# A nanobody against a CHC2-type zinc finger protein

## The starting complex

The starting design is a 126-residue nanobody that brings all three CDR loops against a zinc finger CHC2-type domain-containing protein from Xanthomonadales.

Target sequence: MKASLPMNTRQAVASMRGLYGKPRRLPEHWRDRLPDPDAYYRARIPSLGKAHGNGWAQGRCPFHDDGTASLSVNLAHGGWKCFAGCGGGDLVGFHVRVSGLPFTDAVRDLLGVRA

Starting nanobody: EVQLQASGGGLVQAGGSLRLSCAASGRTDSVYQMAWFRQAPGKEREFVTAIRRSDGSTSYTDSVKGRFTISRDNAKNTVYLEMNSLKPEDTAVYYCATTSIVTEKILTNDREYEYWGQGTQVTVSS

Here is the predicted structure of the unmutated complex.
Amino acid sequence: MKASLPMNTRQAVASMRGLYGKPRRLPEHWRDRLPDPDAYYRARIPSLGKAHGNGWAQGRCPFHDDGTASLSVNLAHGGWKCFAGCGGGDLVGFHVRVSGLPFTDAVRDLLGVRA
Amino acid sequence: EVQLQASGGGLVQAGGSLRLSCAASGRTDSVYQMAWFRQAPGKEREFVTAIRRSDGSTSYTDSVKGRFTISRDNAKNTVYLEMNSLKPEDTAVYYCATTSIVTEKILTNDREYEYWGQGTQVTVSS
Repeated sequence: MKASLPMNTRQAVASMRGLYGKPRRLPEHWRDRLPDPDAYYRARIPSLGKAHGNGWAQGRCPFHDDGTASLSVNLAHGGWKCFAGCGGGDLVGFHVRVSGLPFTDAVRDLLGVRA
Repeated sequence: EVQLQASGGGLVQAGGSLRLSCAASGRTDSVYQMAWFRQAPGKEREFVTAIRRSDGSTSYTDSVKGRFTISRDNAKNTVYLEMNSLKPEDTAVYYCATTSIVTEKILTNDREYEYWGQGTQVTVSS
């Protein structure tokens, strides 16, 4: 759950009090520094099969008890979807789900910064 | 690419307590579950407990339930094993291990764990 002050309001309050730092920024061009999706997904989902010509591979979804290979991942761009309804997104979204980290921290975790 | 450092072992009297630590470093994005295994002299390595990174779910082998507690410090990539009411039968080298395999189950087979620490000796005297 997010604490619900708008970011502009919180930044103004923090400036006046000196108590809050600025929101942490991700490195420039961080998307180019994400892990290779093929290496990322195959290390984590051993059931993935061979990719088809458009880069999509199928495997068992790790987010439910999946006996039918309901997960599809793209090993080129990192998109994923569970066709049993568990969700979908990009590689960072998958990592948010498996790490339990907020978005910015999940990106930092993937990049290996602020270890 | 994940380095694990286990510490906190030692000699303790039966009924006593110890706290083990396992710190992960390196490519910690690869850590999905962290577990403790133990190996007593002349025995096979056995699962003790594990904790899943995403939601903190845990599992324990039956012989330690109610006596051992695993916990995780999110900020430090560190897991702890609190061991209470120790028995001579708990004497073993305790190993921490991690796996990147993402699954809805808590993994208890040592073959599913990819990175291993060197272990720390726990000795419980009568």

Numbering runs sequentially along each chain and follows no antibody scheme. All structures and binding effects described here are computed, not measured.

In CDR1, D29 forms a salt bridge with target R44, and Y32 rests against target V98. In CDR2, R53 pairs with target D109, while S54 also meets V98. CDR3 stretches from target A43 to the loop spanning P62 to D65, with its V102 nestled among R44, P62 and V98 and hydrogen bonded to R44, backbone to backbone. Each variant is compared with the baseline, the best design up to that point.

## The surface around R44 and D109

We begin with S to P at position 100 in CDR3, where the serine hydrogen bonds to the backbone of target A43. This likely makes the nanobody a tighter binder, and it becomes the baseline. Proline gives up the hydrogen bond and only grazes A43 and R44, so the benefit may come from its ring holding the loop in a suitable shape.

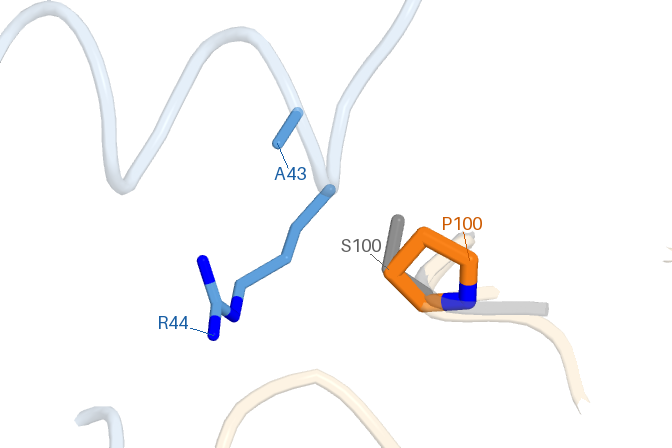
S to P at position 100 beside target A43 and R44, with the old side chain gray, the new one orange and target residues blue. These views use one predicted model apiece and draw its polar contacts as dashes; a bond that most other predictions lack is treated as absent in the text.

R to S at position 53 replaces the arginine that lies against target S99 and pairs with D109. Relative to the baseline, it seems to strongly disfavor complex formation. No reliable pose emerges, plausibly because serine has neither the reach nor the charge to engage D109.

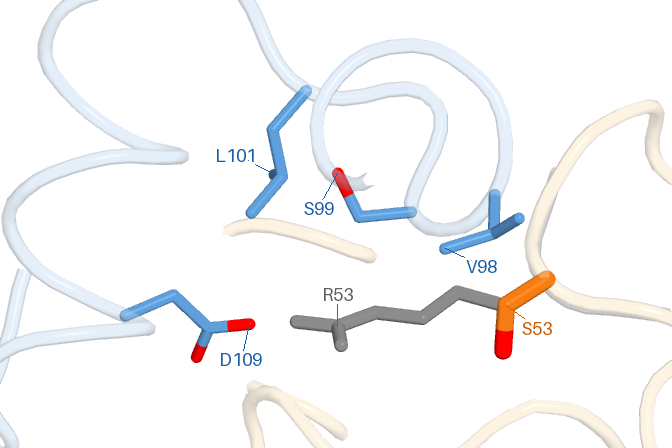
R to S at position 53, laid onto the earlier pose, near target S99 and D109.

S to P at position 30 changes a CDR1 residue that only brushes target R44. With this substitution the nanobody is predicted to bind better, so P30 joins P100 in the baseline. Proline makes equally little contact, but binder R27 now reaches target G112. I suspect a stiffer CDR1 presents the neighboring residues more favorably.

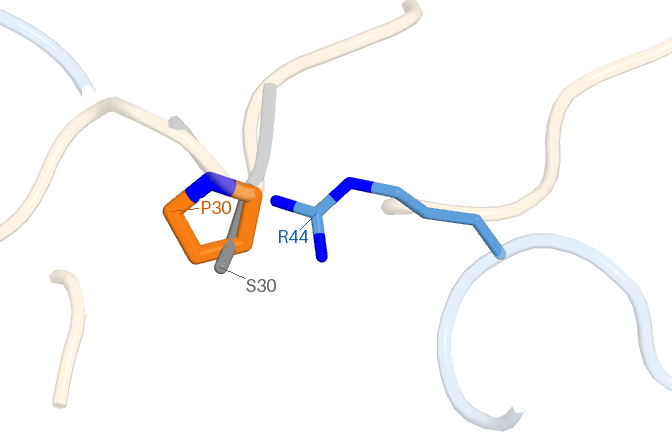
S to P at position 30 beside target R44.

D to L at position 29 alters a residue that holds target R44 through a salt bridge and a backbone hydrogen bond, and also touches D109 and L110. The predicted takeaway is that binding deteriorates sharply. The complex has no dependable pose. Leucine is close to aspartate in size, which points to the missing charge as the likely cause.

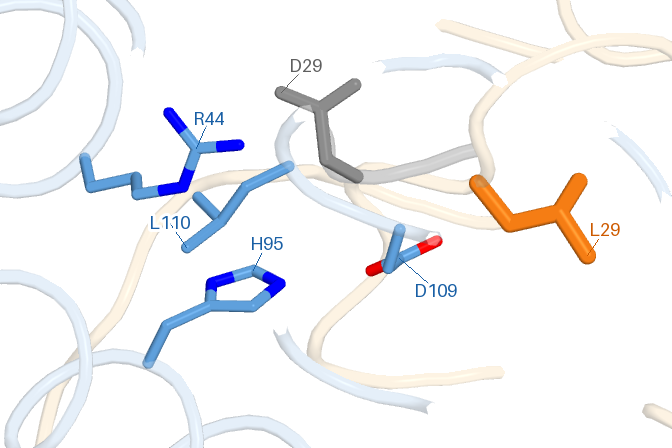
D to L at position 29 among target R44, H95, D109 and L110.

R to T at position 53 again replaces the partner of target S99 and D109. It likely makes the nanobody a far looser binder, with no trustworthy placement on the target. Threonine, like serine, is short and neutral, so both results suggest a need for the salt bridge, the long side chain or both.

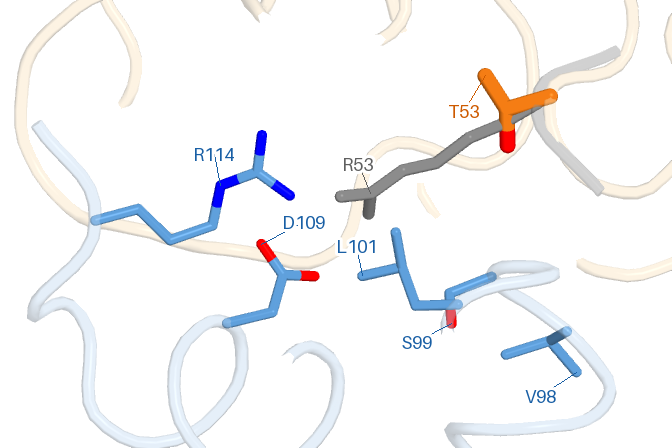
R to T at position 53, laid onto the earlier pose, near target S99 and D109.

## The contacts at A43, P46 and V98

I to L at position 101 rearranges the binder side chain that leans on target P46. Relative to the baseline, it seems to disfavor the complex heavily. Leucine still meets P46, but binder P100 loses the contact it has by now made with target A43. That hardly explains so large an effect, though isoleucine's branch near the backbone may help shape CDR3.

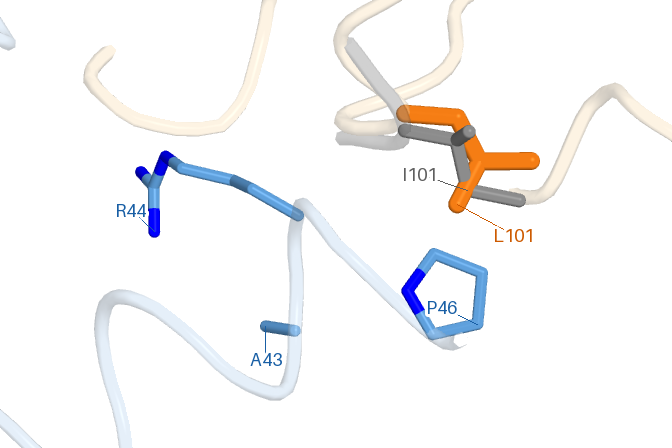
I to L at position 101 beside target A43, R44 and P46.

S to F at position 54 puts an aromatic ring where a small serine touches target V98. The nanobody is then expected to bind much worse. No pose can be assigned with confidence, and my guess is that the ring crowds the end of the target helix.

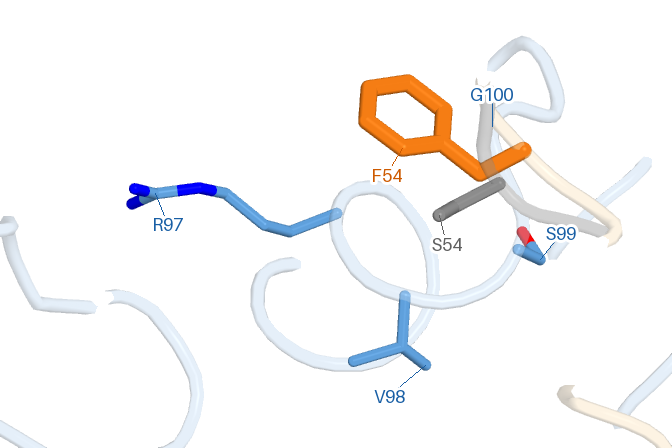
S to F at position 54, laid onto the earlier pose, near target R97 to G100.

P to S at position 100 restores the original residue in place of the proline lying against target A43. Here, predicted binding falls steeply, and the docking becomes uncertain. This fits a role for proline in constraining CDR3. Why serine costs so much now, with P30 present, when the starting design accommodated it, is unclear.

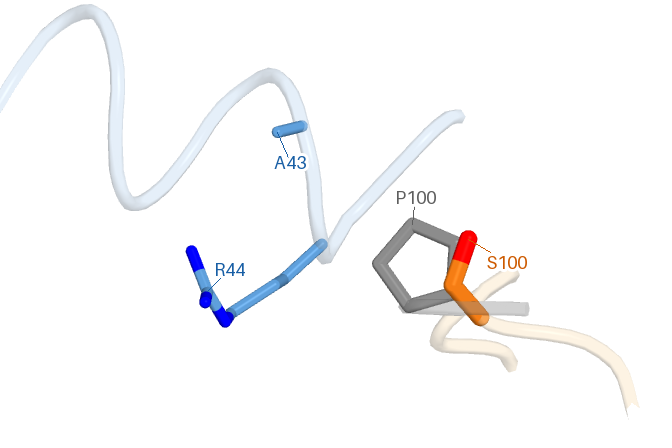
P to S at position 100 beside target A43 and R44.

Y to E at position 32 exchanges the ring resting on target V98 for a carboxylate. This likely loosens binding greatly, and the model offers no convincing pose. Valine can do nothing to compensate a charge, so glutamate is probably a poor substitute for the aromatic surface.

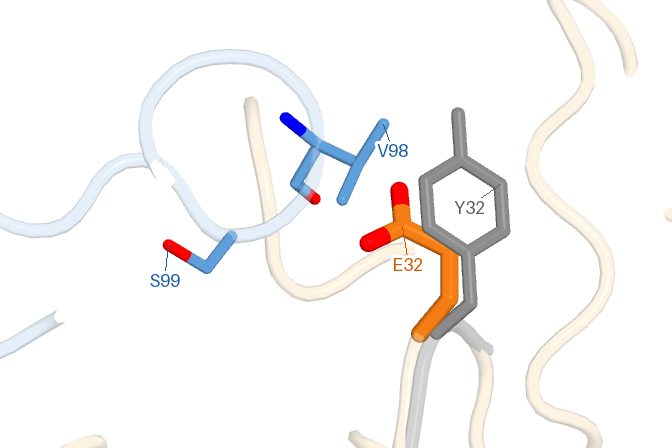
Y to E at position 32, laid onto the earlier pose, near target V98 and S99.

## CDR1 along the D109 helix

D to Y at position 29 returns to the aspartate that pairs with target R44 and touches D109 and L110. Against the baseline, it appears to be strongly unfavorable for complex formation. Tyrosine keeps those neighbors and the backbone hydrogen bond, and also reaches target P35. Elsewhere, binder E104 gains a hydrogen bond to the backbone of target D65, while binder R27 leaves G112. The added contacts apparently cannot make up for the lost salt bridge.

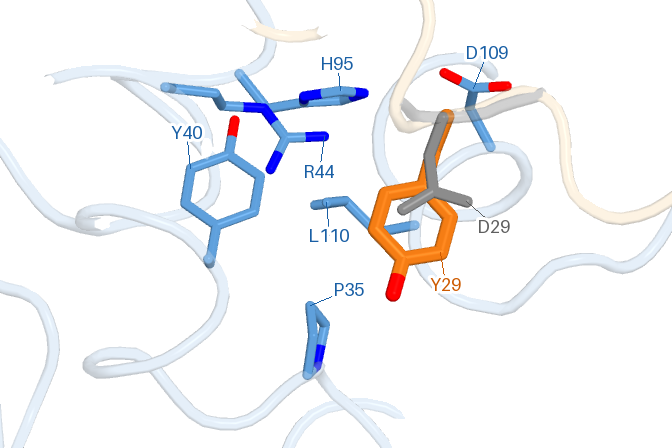
D to Y at position 29, with the old binder laid onto the new pose, near target P35, R44, D109 and L110.

D to T at position 29 puts a small, neutral, polar residue in place of the same R44 partner. The nanobody is predicted to bind worse, though the loss is smaller than with leucine or tyrosine. Threonine retains the backbone bond to R44, touches target H95 and L110, and hydrogen bonds to the backbone of D109, while binder P100 slips off A43. The new polar contact may soften the loss, but all three replacements lack the negative charge, and all fall short.

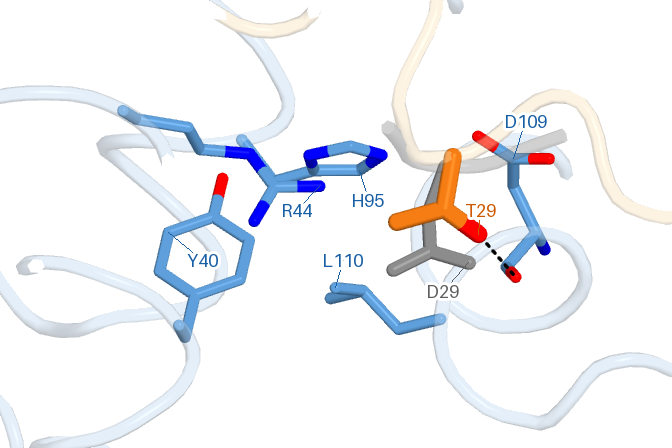
D to T at position 29 among target R44, H95, D109 and L110.

T to K at position 28 replaces a threonine that, in the baseline, hydrogen bonds to target D109. The upshot is a large predicted drop in binding, with no well-defined pose. Lysine might seem a natural partner for aspartate, but it is probably too long to reproduce this close contact, and nearby target R114 could repel it.

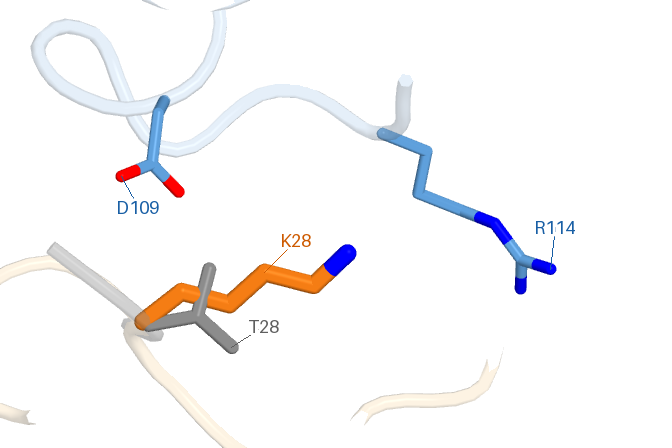
T to K at position 28 near target D109 and R114.

## CDR2 and CDR3, from A43 to the D65 loop

P to I at position 100 swaps the ring touching target A43 for a branched hydrophobic side chain. This likely makes a much looser binder, and its position on the target is unresolved. With both serine and isoleucine doing poorly, proline's backbone constraint looks more important than hydrophobicity alone.

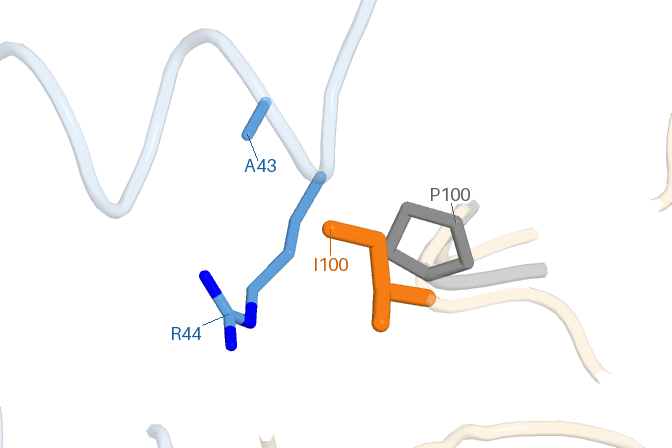
P to I at position 100 beside target A43 and R44.

S to H at position 54 replaces the serine beside target V98 with a polar ring. Relative to the baseline, it seems to disfavor complex formation, although less severely than phenylalanine. Histidine still touches V98 but adds no new partner. Both results suggest that this spot suits a small residue.

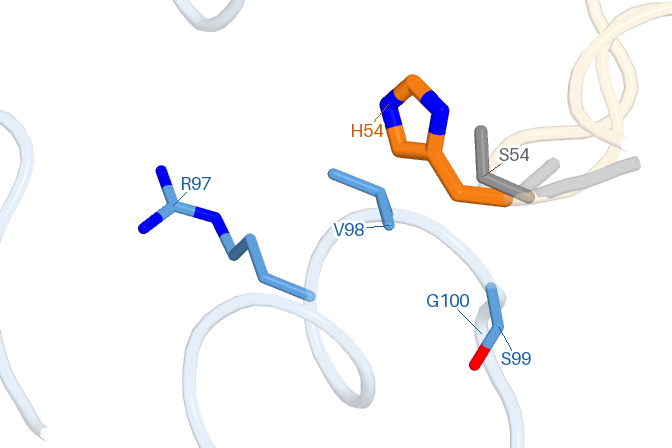
S to H at position 54 near target R97 to G100.

E to I at position 104 changes a glutamate that makes a backbone hydrogen bond with target P62, lies against H64 and D65, and sits close to the like charge of D65. With isoleucine, the nanobody is expected to bind better, and the substitution is kept. The P62 bond and H64 contact remain, while the D65 contact disappears. Relief of charge repulsion is the likeliest explanation.

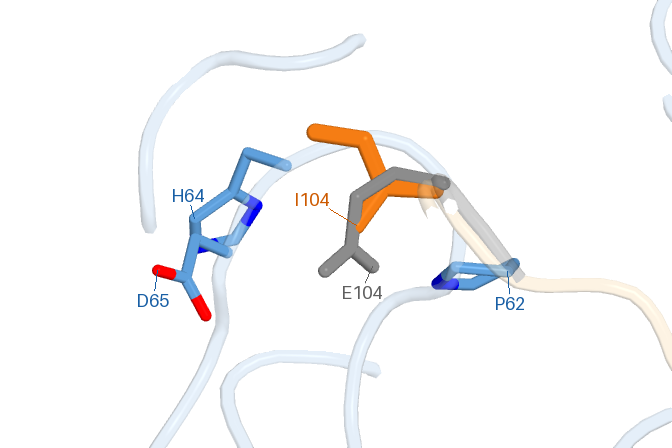
E to I at position 104 beside target P62, H64 and D65.

## What the target wants

The best design carries P30, P100 and I104. It has a confidently modelled interface and is predicted to bind far better than the starting nanobody.

Final nanobody: EVQLQASGGGLVQAGGSLRLSCAASGRTDPVYQMAWFRQAPGKEREFVTAIRRSDGSTSYTDSVKGRFTISRDNAKNTVYLEMNSLKPEDTAVYYCATTPIVTIKILTNDREYEYWGQGTQVTVSS

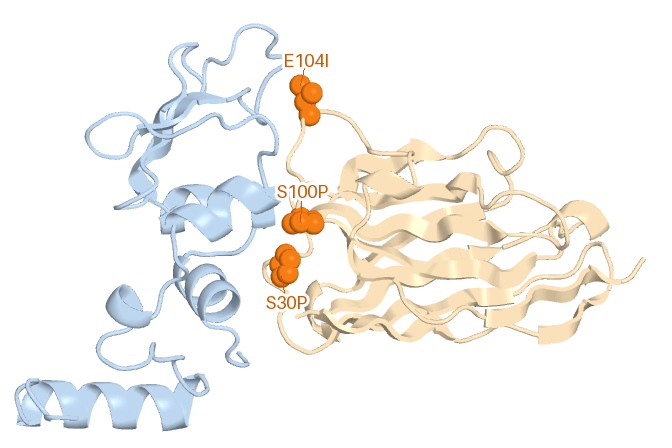
The final complex, with the target pale blue, the binder pale orange and the side chains changed from the start as orange spheres.

The predictions favor two complementary charges, with binder D29 facing target R44 and binder R53 facing target D109, supported by the short hydrogen-bonding T28. Around target V98, they favor aromatic Y32 and small S54. In CDR3, they favor isoleucine at 101 against target P46 and a neutral, hydrophobic residue at 104 against H64. V102 sits centrally throughout, but was never varied. Prolines at binder positions 30 and 100 seem to help mainly by shaping their loops.

By the same predictions, a binder should avoid neutral replacements at 29 or 53, lysine at 28, an acid at 32 or 104, bulky rings at 54, and even modest changes to P100 or I101.